The target is DNA topoisomerase IV, possibly a single domain of it, with the sequence: MRFPLILLLILSLSSCYNAERSCDDFRTGSFEFETMVGTEIQTTTFVRKDSIEIDYFRGKADTSYVRWINDCEWISVKKNPVNMAEEQAIHFKILSTTGDSYDFQYKKVIKKENEKMTVFRGTARKTTDNFE

The starting design is a 78-residue minibinder with the sequence: MSLYELVEKFLDYLKKNGYPKQYKKMKKAFKEAKKTGDIAELMQVMMDVLEEAEKADPDDSELDQIYLFARMARRGVR

Backbone model:
Amino acid sequence: MRFPLILLLILSLSSCYNAERSCDDFRTGSFEFETMVGTEIQTTTFVRKDSIEIDYFRGKADTSYVRWINDCEWISVKKNPVNMAEEQAIHFKILSTTGDSYDFQYKKVIKKENEKMTVFRGTARKTTDNFE
Amino acid sequence: MSLYELVEKFLDYLKKNGYPKQYKKMKKAFKEAKKTGDIAELMQVMMDVLEEAEKADPDDSELDQIYLFARMARRGVR
Repeated sequence: MRFPLILLLILSLSSCYNAERSCDDFRTGSFEFETMVGTEIQTTTFVRKDSIEIDYFRGKADTSYVRWINDCEWISVKKNPVNMAEEQAIHFKILSTTGDSYDFQYKKVIKKENEKMTVFRGTARKTTDNFE
Repeated sequence: MSLYELVEKFLDYLKKNGYPKQYKKMKKAFKEAKKTGDIAELMQVMMDVLEEAEKADPDDSELDQIYLFARMARRGVR
């Protein structure tokens, strides 16, 4: 009886040693992130491969270029911006990771004079490793 | 911040900054979305109204930040 319990504890410790994954696990894949809508959570989706990110709205794909500045931070710039707001580069930073999820923040890269910069937050979950 | 809180923030922006037509359009869409649950139509109207406001005031930082959140919130909405 003590042998199975001790083995279970050892397996748990091994799992803990492997539980802290680097941001590298989130450089590519299909993802969801959650947005609160009233009292409900709306799940949104996107895909990322190292240098691009594709999101969808009403069936229309929209592509951004992704430049990783370190393991956990990247700059996103829309490929085909439709106005000056979309021309702005966005800084994404992973704040923490768990097995399949990361918490992140995002903000504009360039602060305008007298701008009160808002930093937004979200959580993303990897759904598959496939980008294609 | 929730999507509904974002819409309320945008409604206040439109009212404060002299966009009465856009305010009425956005408020109507918000009321309809609360009834129907059609978030895709709400976000479509919001993006359309945001583009109108951006054309009129392309350098407004508050507008830009509302736009950024709305872009992220609309992702994956069917």

The site lies mainly on the target's strands, which present a hydrophobic surface including Phe33, Phe57, Ile90, Phe92, Tyr106 and Phe120. It also takes in the acidic Glu53, Asp55 and Asp62, the helical Met84 to Glu86, and loop residues such as Arg58 and Lys112. All structures and outcomes here are computational predictions, untested by experiment. Each candidate is made from, and compared with, the best design so far, called the incumbent.

## Candidate 1: p.Ala40Asp and p.Arg75Ser

Binder Ala40, in helix 3, rests against target Arg58. Binder Arg75, in helix 4, contacts target Thr44 and Phe46 and forms salt bridges with Glu53 and Asp55. With both edits, the design is likely a poorer binder than the incumbent. Neither new residue makes much contact, and binder Val77 loses target Phe57 and Arg58. The missing salt bridges may contribute, but this candidate cannot separate the edits.

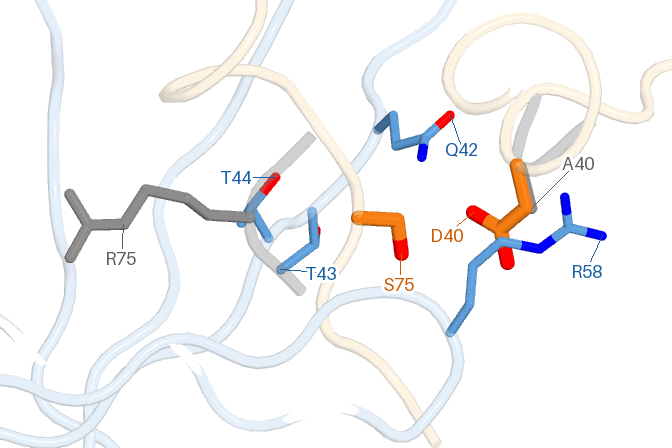
Edits p.Ala40Asp and p.Arg75Ser, with the old binder laid onto the new pose, old side chains gray, new ones orange, and target Gln42, Thr43, Thr44 and Arg58 blue. Here and below, any dashes link polar atoms that lie close in one sampled model; the description keeps to bonds found in a majority of the models.

## Candidate 2: p.Asp64Phe

In helix 4, binder Asp64 hydrogen-bonds to target Gln88 and pairs with Lys108 and Lys112. With phenylalanine, predicted binding improves, and the edit is carried forward. The ring lies against target Ala85, Gln88, Ile90 and Lys108. Covering this partly nonpolar patch is probably worth more than the salt bridges, which must compete with water.

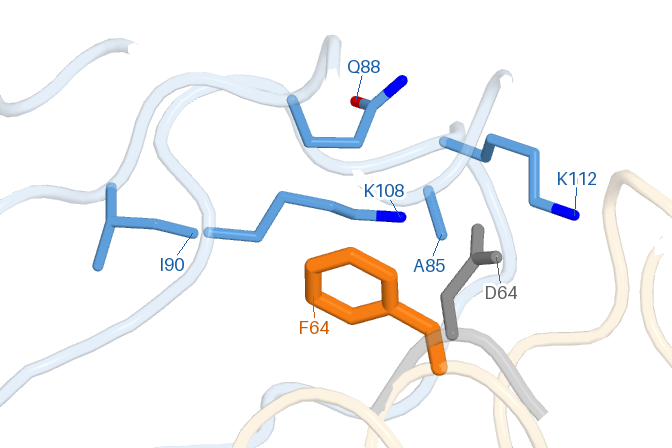
Edit p.Asp64Phe among target Ala85, Gln88, Ile90, Lys108 and Lys112.

## Candidate 3: p.Leu3Met

Binder Leu3, in helix 1, touches target Val37 and shares a backbone hydrogen bond with Met36. The prediction for p.Leu3Met is a large setback. Methionine keeps these contacts and adds target Thr35, while binder Phe64 loses target Ile90. A more flexible side chain may cost more to order, but the local contacts do not explain so large a decline.

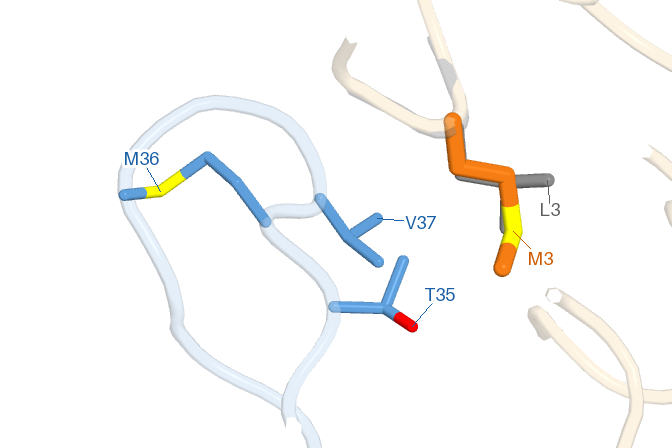
Edit p.Leu3Met beside target Thr35, Met36 and Val37.

## Candidate 4: p.Glu54Val

Binder Glu54, in helix 3, lies against target Asn83 and Ala85. Valine here is expected to make a far poorer binder than the incumbent. It touches the same residues, so the cause may lie elsewhere, perhaps in the poor fit of a β-branched side chain to a helix.

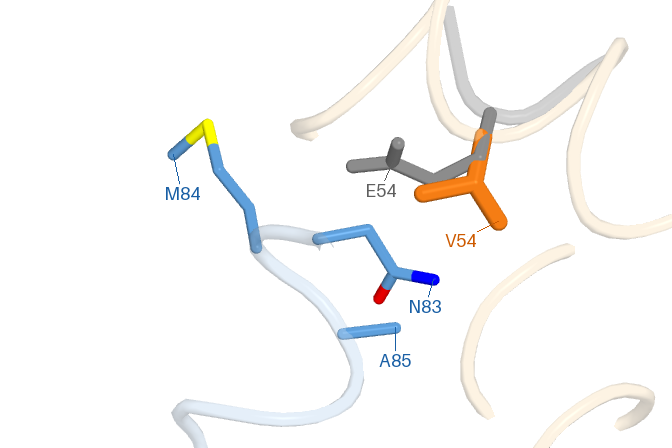
Edit p.Glu54Val with target Asn83, Met84 and Ala85.

## Candidate 5: p.Leu68Phe

From helix 4, binder Leu68 meets target Ile90, Tyr106 and Phe120. With phenylalanine, modelled binding deteriorates sharply. The ring retains those partners, but binder Phe64 loses target Ile90, and binder Ser61 loses its hydrogen bond to target Glu115. The extra bulk plausibly disturbs the seating of the helix.

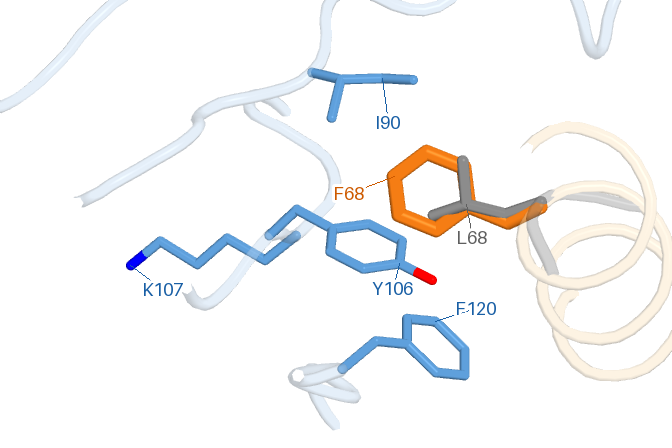
Edit p.Leu68Phe among target Ile90, Tyr106, Lys107 and Phe120.

## Candidate 6: p.Arg75Lys

In the incumbent, binder Arg75 touches target Phe46 and Asp55, pairs with Glu53 and shares a backbone hydrogen bond with Thr45. The computed result is an improvement, and lysine is retained. It preserves these contacts and adds a salt bridge to target Asp55, while binder Leu68 gains target Lys107. Its compact charged group may fit the acidic pair better.

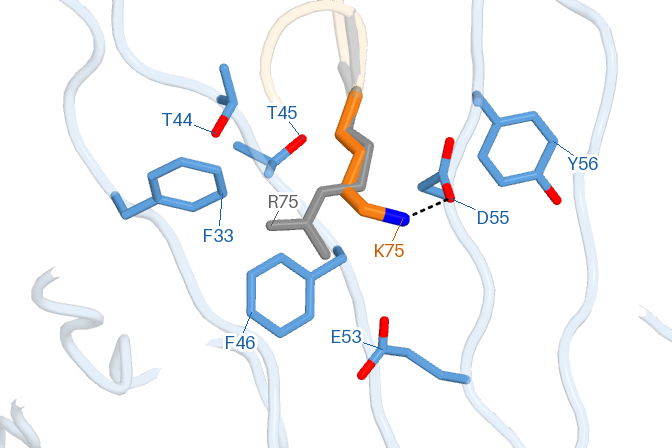
Edit p.Arg75Lys with target residues including Thr45, Phe46, Glu53 and Asp55.

## Candidate 7: p.Glu54Met

Binder Glu54 now contacts target Asn83 and Met84, hydrogen-bonding to the latter's backbone. The methionine variant is predicted to be on par with the incumbent, which stays. Met54 touches target Ala85 instead, and binder Pro58 loses target Met84. Unlike valine, methionine shares glutamate's long, helix-compatible shape, which may matter more here than charge.

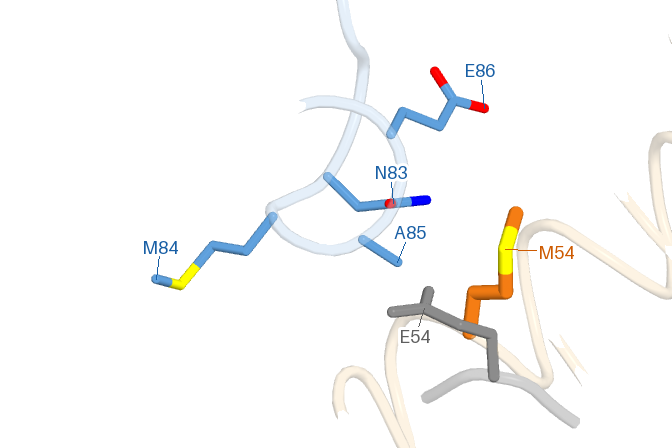
Edit p.Glu54Met alongside target Asn83, Met84, Ala85 and Glu86.

## Candidate 8: p.Glu51Asn

Binder Glu51, in helix 3, only grazes target Asn83. With asparagine, predicted binding holds steady, and the edit is not kept. Asn51 forms a hydrogen bond to target Asn83, which may merely replace one with water.

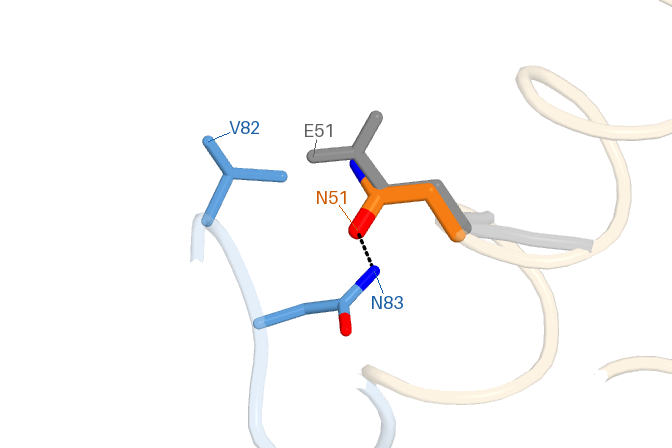
Edit p.Glu51Asn near target Val82 and Asn83.

## Candidate 9: p.Ser2Thr

Ser2, in the binder's N-terminal loop, sits against target Met36. The modelled change is neutral, so serine remains. Threonine makes the same contact, and its extra methyl group apparently adds little.

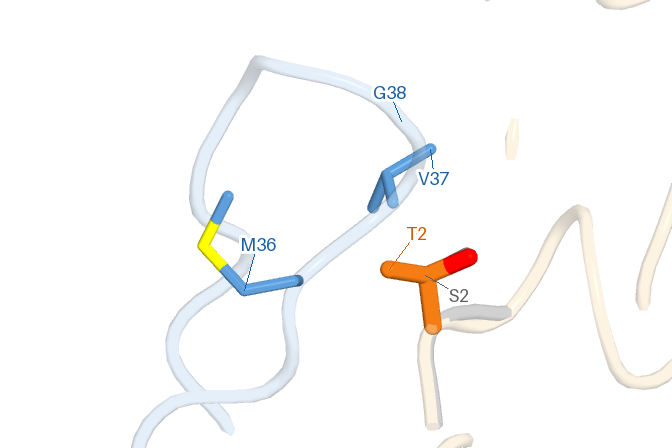
Edit p.Ser2Thr beside target Met36, Val37 and Gly38.

## Candidate 10: p.Ile39Ala and p.Arg78Gln

Binder Ile39, in helix 3, contacts target Val37, while the binder's terminal Arg78 scarcely reaches target Arg58. Together the edits are expected to give a better binder, and both are carried forward. Ala39 still touches Val37, and Gln78 settles against target Gln42 and Thr44, with hydrogen bonds to Gln42 and the Thr43 backbone. Binder Ala40 also gains target Phe57. Better anchoring of the terminus, with less positive charge near Arg58, is a plausible reason, although neither edit is tested alone.

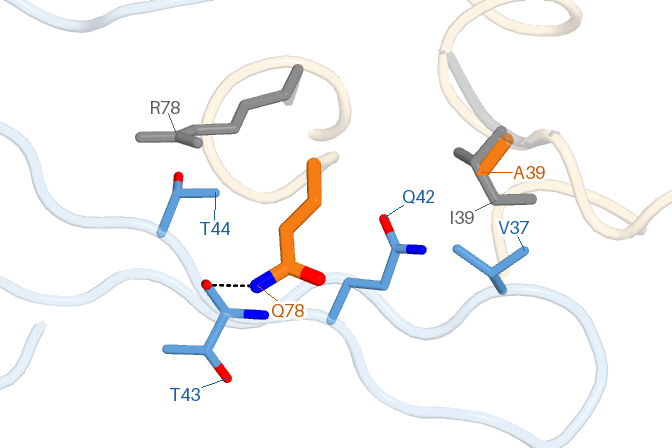
Edits p.Ile39Ala and p.Arg78Gln with target Val37, Gln42, Thr43 and Thr44, the old binder laid onto the new pose.

## Candidate 11: p.Tyr67Asn

Binder Tyr67, in helix 4, covers target Ala85 and Glu86. With asparagine, computed binding falls far below the incumbent's. Asn67 reaches only Ala85, and binder Ala40 and Val77 both lose target Phe57. The small amide probably cannot replace the ring's broad surface against the target helix.

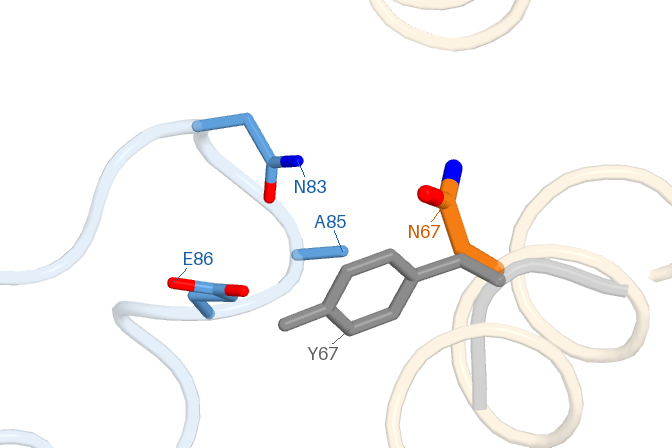
Edit p.Tyr67Asn with target Asn83, Ala85 and Glu86.

## Candidate 12: p.Ala40Leu and p.Glu54Ala

Binder Ala40 adjoins target Phe57 and Arg58, while binder Glu54 lies along target Asn83 to Ala85 and hydrogen-bonds to the backbone of Met84 and Ala85. The predicted outcome is a large setback. The binder cannot be placed reliably, so no new contacts can be described. Crowding at position 40 and lost reach at position 54 are both possible causes.

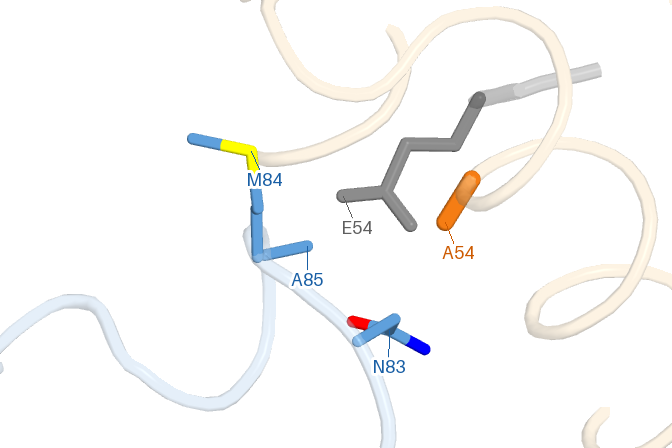
Edit p.Glu54Ala with target Asn83, Met84 and Ala85.

## Candidate 13: p.Ala40Asp

Binder Ala40, against target Phe57 and Arg58, is now edited alone. Aspartate is predicted to make a far poorer binder than the incumbent. It hardly contacts either residue and forms no salt bridge with Arg58, while binder Lys75 loses target Phe33 and Phe46. This close approach to an aromatic ring seems to suit a small nonpolar residue, despite the positive charge nearby.

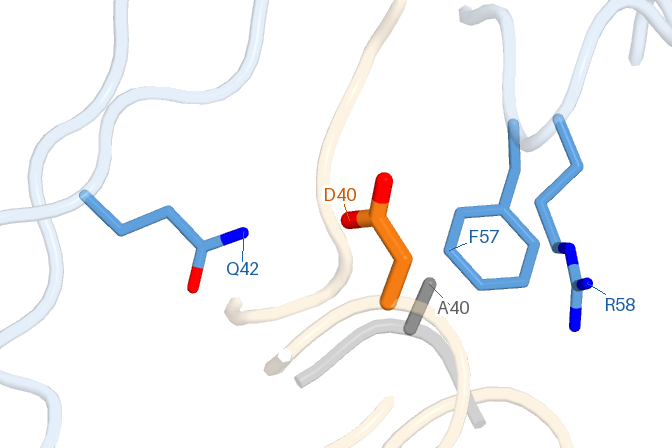
Edit p.Ala40Asp near target Gln42, Phe57 and Arg58.

## Candidate 14: p.Pro58Leu

Binder Pro58, in the loop before helix 4, touches target Met84. With leucine, expected binding deteriorates greatly. That contact persists, but binder Ala40 and Val77 lose target Phe57, and binder Lys75 loses target Phe46. These distant losses suggest that proline's rigidity helps to position the flanking helices.

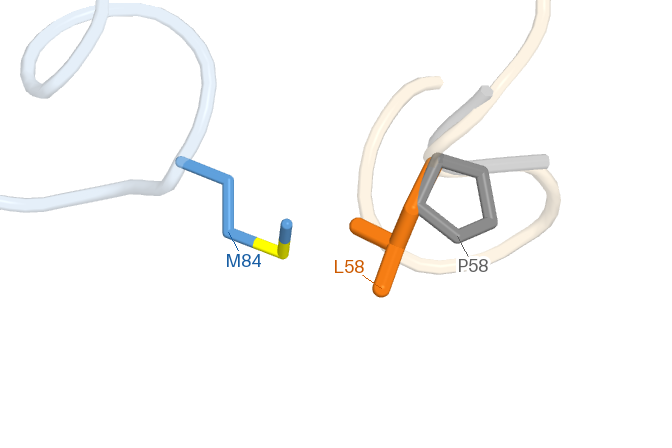
Edit p.Pro58Leu beside target Met84.

## Candidate 15: p.Leu68Met and p.Met72Ile

On helix 4, binder Leu68 contacts target Ile90, Tyr106, Lys107 and Phe120, and binder Met72 reaches target Phe33, Phe92, Phe104 and Tyr106. The pair of edits is computed to be a major setback. Met68 keeps leucine's partners, but Ile72 misses Phe104, and binder Ala40 and Val77 lose target Phe57. Isoleucine may be too short for the aromatic pocket, though either edit could be responsible.

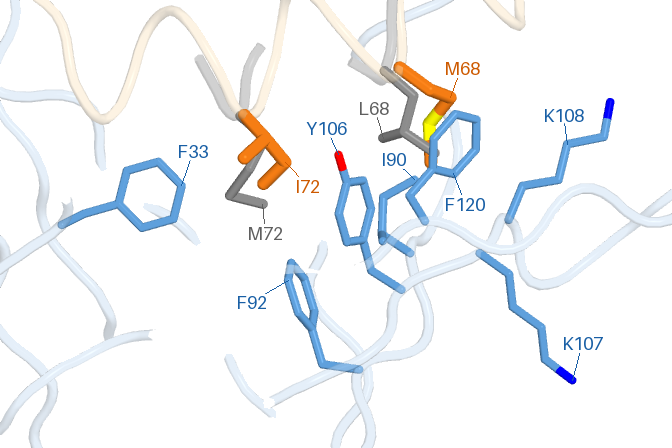
Edits p.Leu68Met and p.Met72Ile among target residues including Phe33, Ile90, Phe92, Tyr106 and Phe120.

## Candidate 16: p.Phe69Gln

Binder Phe69, in helix 4, leans on target Phe120. Glutamine is predicted to give a better binder than the incumbent and is kept. It maintains that contact, and the backbone of binder Gly76 gains a hydrogen bond to target Thr35. A ring appears unnecessary here, although the contacts do not fully explain the gain.

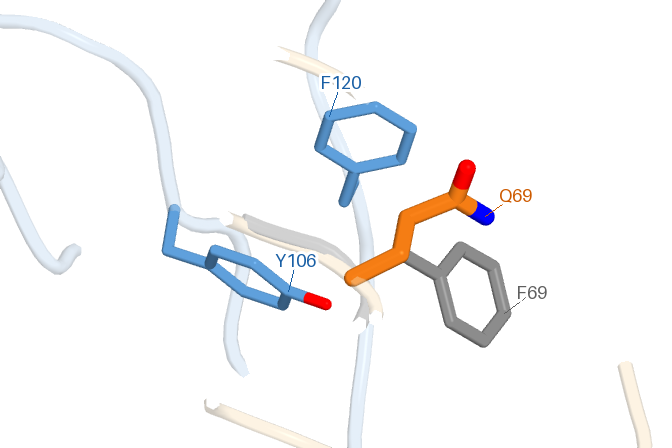
Edit p.Phe69Gln with target Tyr106 and Phe120.

## The resulting design

Candidate 16 is the best overall, combining p.Ile39Ala, p.Asp64Phe, p.Phe69Gln, p.Arg75Lys and p.Arg78Gln. It is predicted to bind far better than the starting design, and its interface is modelled with confidence.

Its sequence is: MSLYELVEKFLDYLKKNGYPKQYKKMKKAFKEAKKTGDAAELMQVMMDVLEEAEKADPDDSELFQIYLQARMARKGVQ

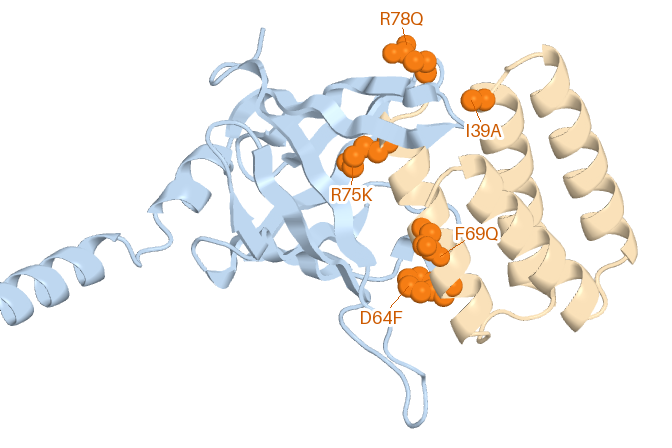
The whole final complex, with the target pale blue, the binder pale orange and side chains that differ from the start as orange spheres.

The predictions favor an interface carried by a closely fitted hydrophobic face on binder helix 4. Aromatic residues at positions 64 and 67 lie against the target helix around Ala85, while binder Leu68 and Met72 meet the aromatic surface of the strands. Position 69 does better with glutamine than with phenylalanine. Position 75 favors a positive charge facing target Glu53 and Asp55, with lysine ahead of arginine.

Around this core, the favored binder keeps leucine at position 3, alanine at 40, proline at 58 and a long side chain such as glutamate or methionine at 54. Alanine at 39 and glutamine at 78 are supported as a pair, and positions 2 and 51 tolerate the polar alternatives tried. The predictions argue against aspartate at 40, β-branching at 54, a small polar residue at 67 and aromatic bulk at 68. They also caution that an edit can keep all its local contacts and still fare much worse, as at positions 3, 58 and 68.